Interviewer: The starting design is a 97-residue minibinder against human Hikeshi.

Target: MFGCLVAGRLVQTAAQQVAEDKFVFDLPDYESINHVVVFMLGTIPFPEGMGGSVYFSYPDSNGMPVWQLLGFVTNGKPSAIFKISGLKSGEGSQHPFGAMNIVRTPSVAQIGISVELLDSMAQQTPVGNAAVSSVDSFTQFTQKMLDNFYNFASSFAVSQAQMTPSPSEMFIPANVVLKWYENFQRRLAQNPLFW

Starting binder: SDREELIELAERAALKLEFALQVLAEGDKEFAKFLIEHAIVLLREIEELATTPEEEEIVEQAIEAAQEALQLLEQGKPDEVEEILQEAIELLEELIQ

How does it sit?

Designer: Two helices form the interface. From the first, Lys16 hydrogen-bonds to the backbone of target Ala122 and Gln124, Phe19 rests on target Phe72, and Glu26 forms a salt bridge with target Lys77. The binder's loop residue Asp28 meets target Thr74 and Gly76. From the second helix, Glu30, Phe31, Phe34, Leu35 and His38 cover the target helix spanning Leu118 to Gln123. All structures and outcomes here come from computation, not experiment.

Interviewer: How does F34M look for binding?

Designer: Very poor; predicted binding deteriorates sharply. Binder Phe34 lies against target Leu118 and Asp119, and with methionine the candidate has no reliable placement. A flexible chain probably cannot replace the ring's broad, rigid face.

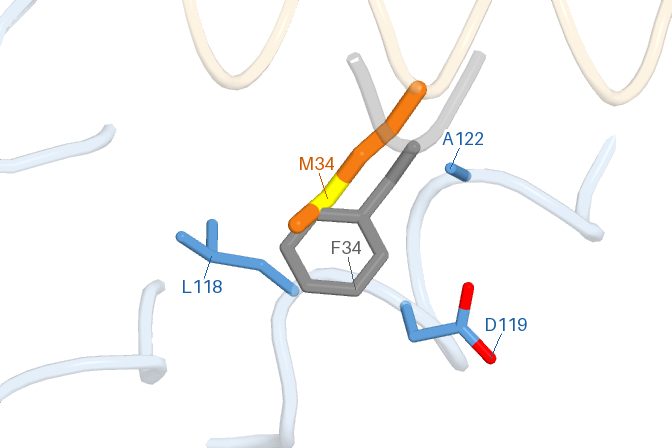
F34M beside target Leu118, Asp119 and Ala122, with the old side chain gray, the new one orange and target residues blue. Only one of the repeated predictions is pictured each time, with dashes for its possible hydrogen bonds; the discussion ignores those that don't recur across predictions.

Interviewer: True or false: D28Q would boost affinity.

Designer: False; predicted affinity slips slightly. Glutamine still touches target Gly76 but loses aspartate's hydrogen bond to Thr74, and binder Glu30 leaves target Leu118. The shorter side chain may suit this loop better.

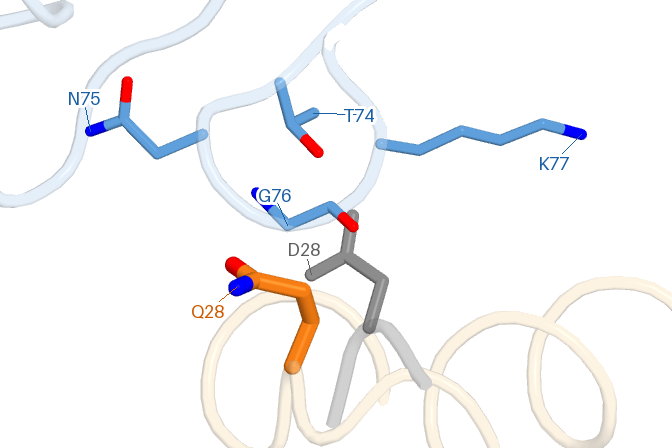
D28Q beside target Thr74, Asn75, Gly76 and Lys77.

Interviewer: Describe how the H38W candidate binds compared with the baseline.

Designer: Far more weakly, by prediction. Binder His38 fits against target Ala122 and Gln123, whereas tryptophan leaves the docking uncertain. Its double ring may be too bulky here.

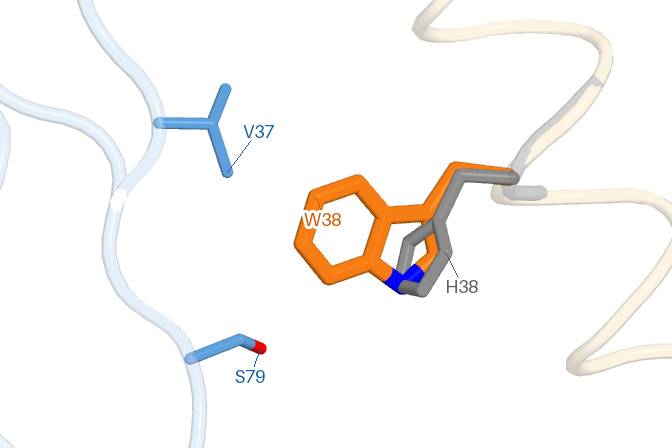
H38W with target Val37 and Ser79, the old binder overlaid on the new pose.

Interviewer: Does H38Y reduce binding?

Designer: No, it increases predicted binding and becomes the baseline. Histidine touches target Ala122 and Gln123, while tyrosine here touches only Gln123, so the contacts alone don't explain the gain.

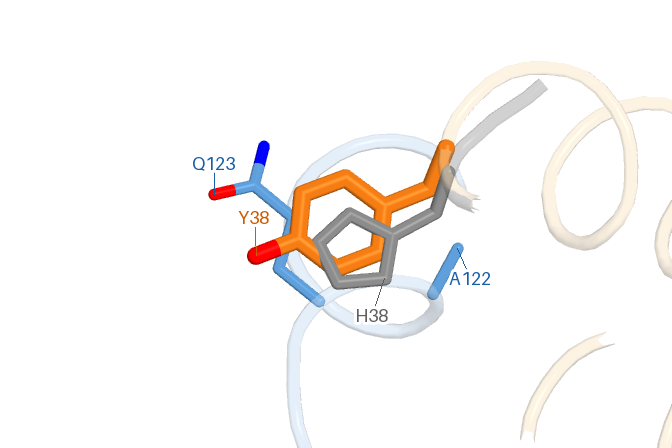
H38Y beside target Ala122 and Gln123.

Interviewer: Does K16Q make the association less stable?

Designer: Yes, much less stable in the model. Binder Lys16 donates hydrogen bonds to the backbone of target Ala122 and Gln124; with glutamine, no convincing arrangement emerges. Lysine's reach and positive charge probably suit those carbonyl oxygens better than a shorter, neutral amide.

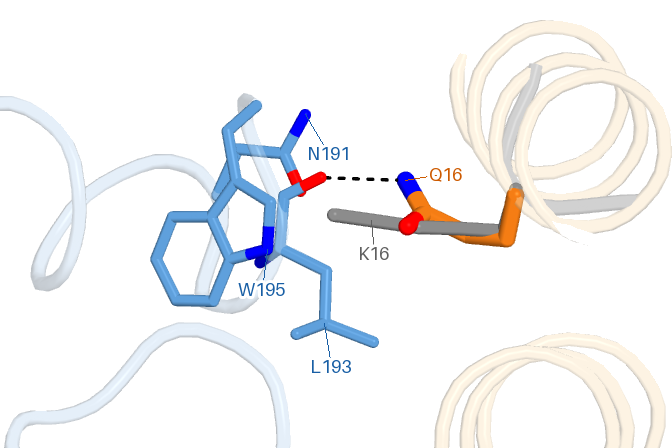
K16Q with target Asn191, Leu193 and Trp195, the old binder overlaid on the new pose.

Interviewer: Is F19M/E26D harmful or helpful to the complex?

Designer: Helpful, by prediction, and both mutations carry forward. Binder Met19 only grazes target Phe72, Gln124 and Pro126, where phenylalanine rests against Phe72. Binder Asp26 preserves the salt bridge to target Lys77, and binder Lys16 gains a hydrogen bond to target Thr125. That bond may contribute, but this candidate cannot separate the two mutations.

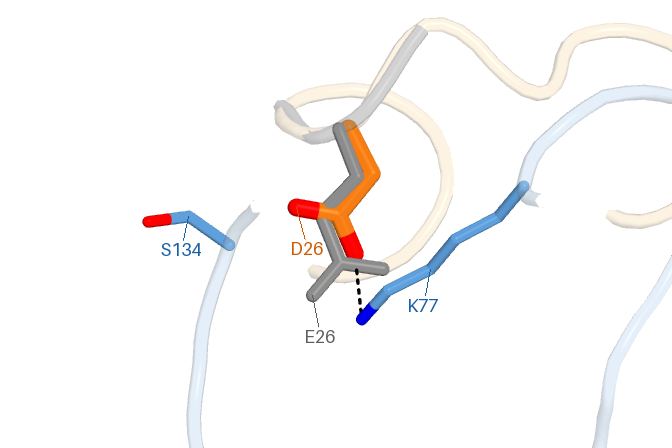
E26D beside target Lys77 and Ser134.

Interviewer: On this baseline, how does K16Q look?

Designer: Very poor again; computed binding falls steeply. Binder Lys16 now bonds to target Thr125 as well as the backbone, and glutamine again leaves the placement unresolved. The other changes apparently cannot compensate.

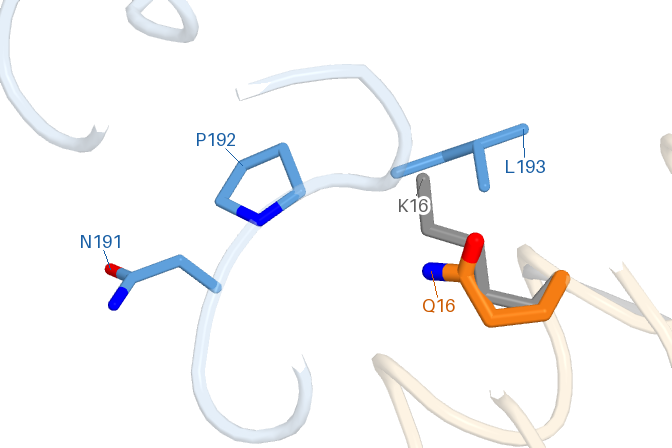
K16Q with target Asn191, Pro192 and Leu193, the old binder overlaid on the new pose.

Interviewer: True or false: Y38S would raise affinity.

Designer: False; expected affinity drops a long way. In this baseline, binder Tyr38 covers target Ala122 and Gln123, but serine reaches only Ala122. Binder Lys16 also loses its bond to target Thr125. New contacts from binder Lys16 to target Gln123 and binder Met19 to target Phe72 don't rescue it. Serine seems too small for this patch.

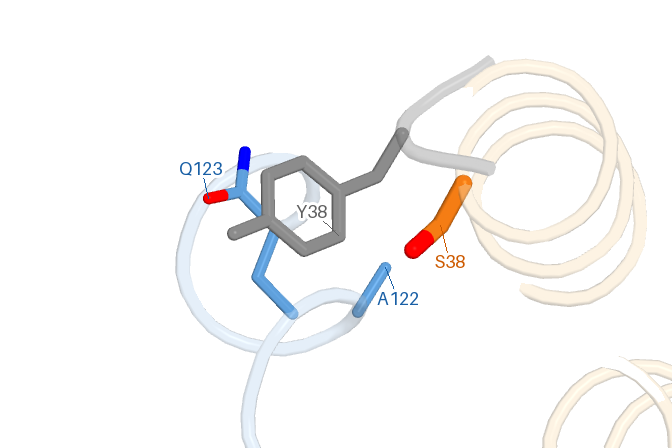
Y38S beside target Ala122 and Gln123.

Interviewer: Describe how the F34Y candidate compares with the baseline.

Designer: It is predicted to bind more tightly, so it takes over as the baseline. Both rings lie against target Leu118 and Asp119. Tyrosine's hydroxyl may suit this partly polar surface, though no new hydrogen bond appears to account for the gain.

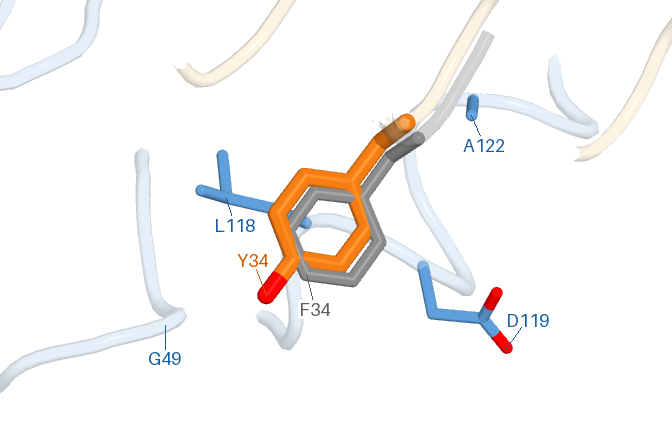
F34Y beside target Gly49, Leu118, Asp119 and Ala122.

Interviewer: Does L35I/V41R reduce binding?

Designer: No, modelled binding increases, and both mutations stay. Binder Ile35 touches target Ala122 just as leucine does. Binder Val41 has no consistent partner, whereas arginine reaches target Asp119 to form a salt bridge. Binder Met19 also settles against target Phe72. The added charge pair is a plausible contributor, but the gain belongs to the mutations jointly.

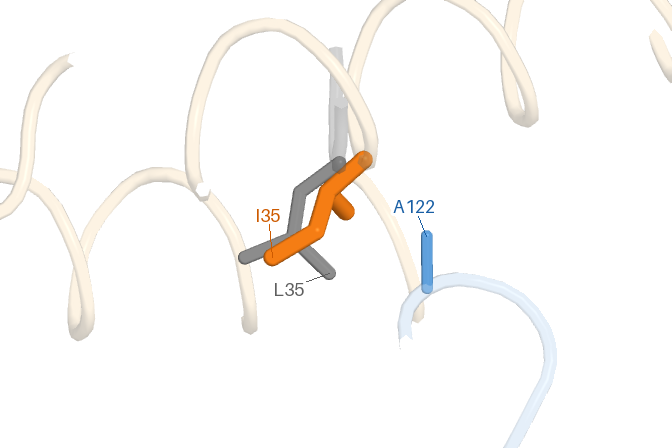
L35I beside target Ala122.

Interviewer: Does K16Q/R41V destabilize the association?

Designer: Yes, severely, according to the prediction. It removes both the lysine that bonds to target Ala122, Gln124 and Thr125 and the arginine paired with target Asp119, leaving no trustworthy docking. K16Q alone is already very damaging, so this says little about the arginine's own worth.

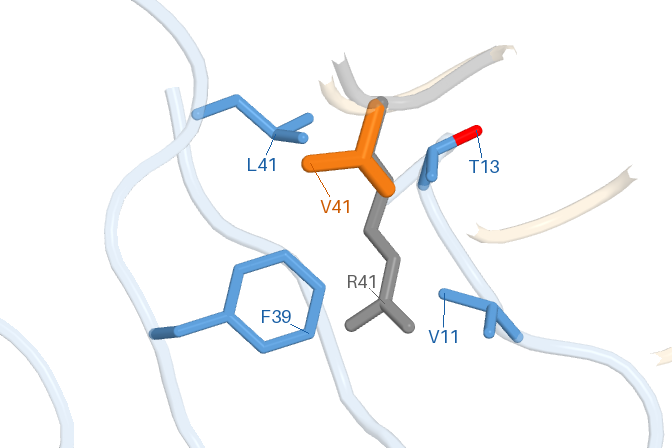
R41V with target Val11, Thr13, Phe39 and Leu41, the old binder overlaid on the new pose.

Interviewer: Is I35S harmful or helpful?

Designer: Harmful in the model. Binder Ile35 sits against target Ala122, which serine hardly reaches. Binder Met19 loses target Phe72, and contacts shift around binder Lys16, Asp26 and Asp28. Alanine's methyl group probably favors a larger, nonpolar partner.

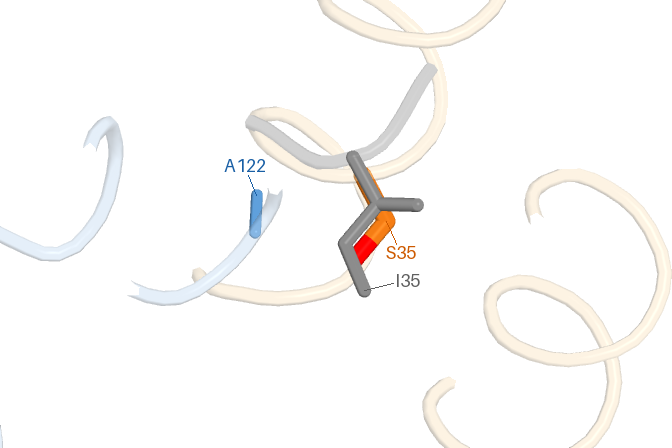
I35S beside target Ala122.

Interviewer: How does Y38L look for binding?

Designer: Poor; predicted binding weakens. Leucine touches target Ala122 and Gln123, as tyrosine does. Binder Glu30 loses target Leu118, while binder Lys16 and Asp26 gain hydrogen bonds to the target's Gln123 backbone and Ser134, respectively. Those contacts give no clear explanation, but a flat ring may fit better than a branched chain.

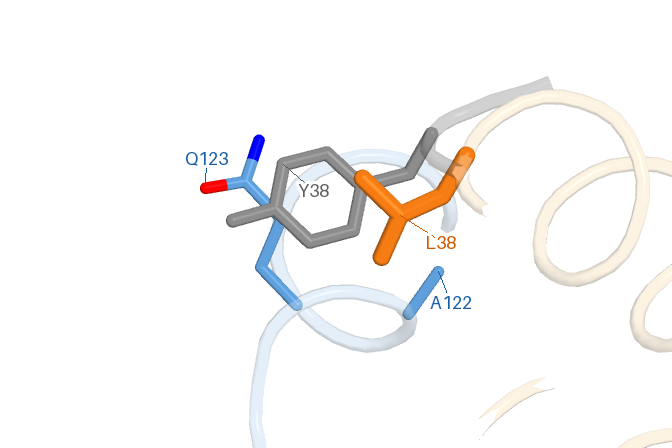
Y38L beside target Ala122 and Gln123.

Interviewer: True or false: D26E would boost affinity.

Designer: False; computed affinity stays about level, and the baseline keeps Asp26. Either acid lies against target Lys77 and forms the salt bridge. This hints that F19M drives the earlier paired gain, although the surrounding sequence now differs.

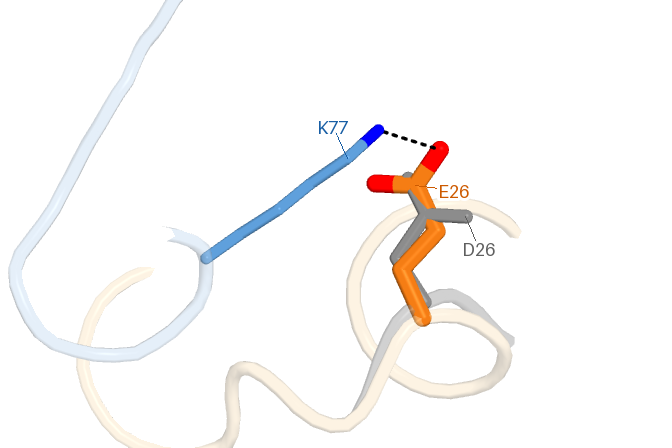
D26E beside target Lys77.

Interviewer: Which design comes out best overall?

Designer: The one carrying F19M/E26D/F34Y/L35I/H38Y/V41R. It is predicted to bind far better than the start, with a confidently modelled interface.

Its sequence: SDREELIELAERAALKLEMALQVLADGDKEFAKYIIEYAIRLLREIEELATTPEEEEIVEQAIEAAQEALQLLEQGKPDEVEEILQEAIELLEELIQ

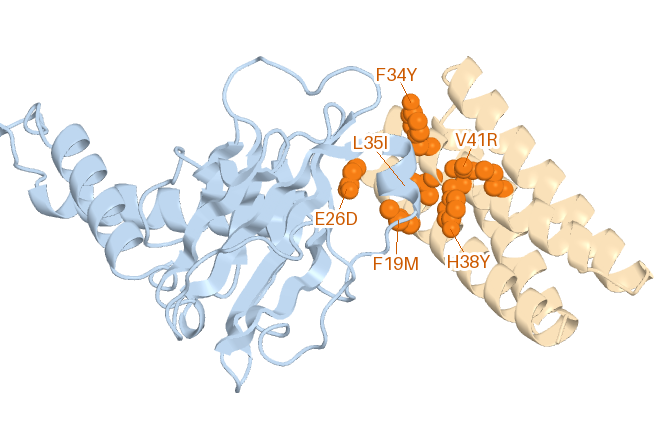
The final complex, with the target pale blue, the binder pale orange and side chains that differ from the start as orange spheres.

Interviewer: What does this target want from a binder?

Designer: The predictions favor lysine at binder position 16, bonding to the target stretch from Ala122 to Thr125, and close packing along the adjoining target helix. That means tyrosine at binder positions 34 and 38, and a nonpolar side chain such as isoleucine at 35. Binder Phe31 spans target Phe72, Thr74, Leu118, Met121 and Ala122, so it looks central, though no candidate tests it.

Around that core, they favor either acid at binder position 26, facing target Lys77, and mildly prefer aspartate to glutamine at 28. Binder Met19 near target Phe72 and binder Arg41 opposite target Asp119 both belong to favorable pairs of mutations, with neither tested alone. The binder substitutions they disfavor most clearly are glutamine at 16, methionine at 34, serine at 35, and tryptophan, serine or leucine at 38.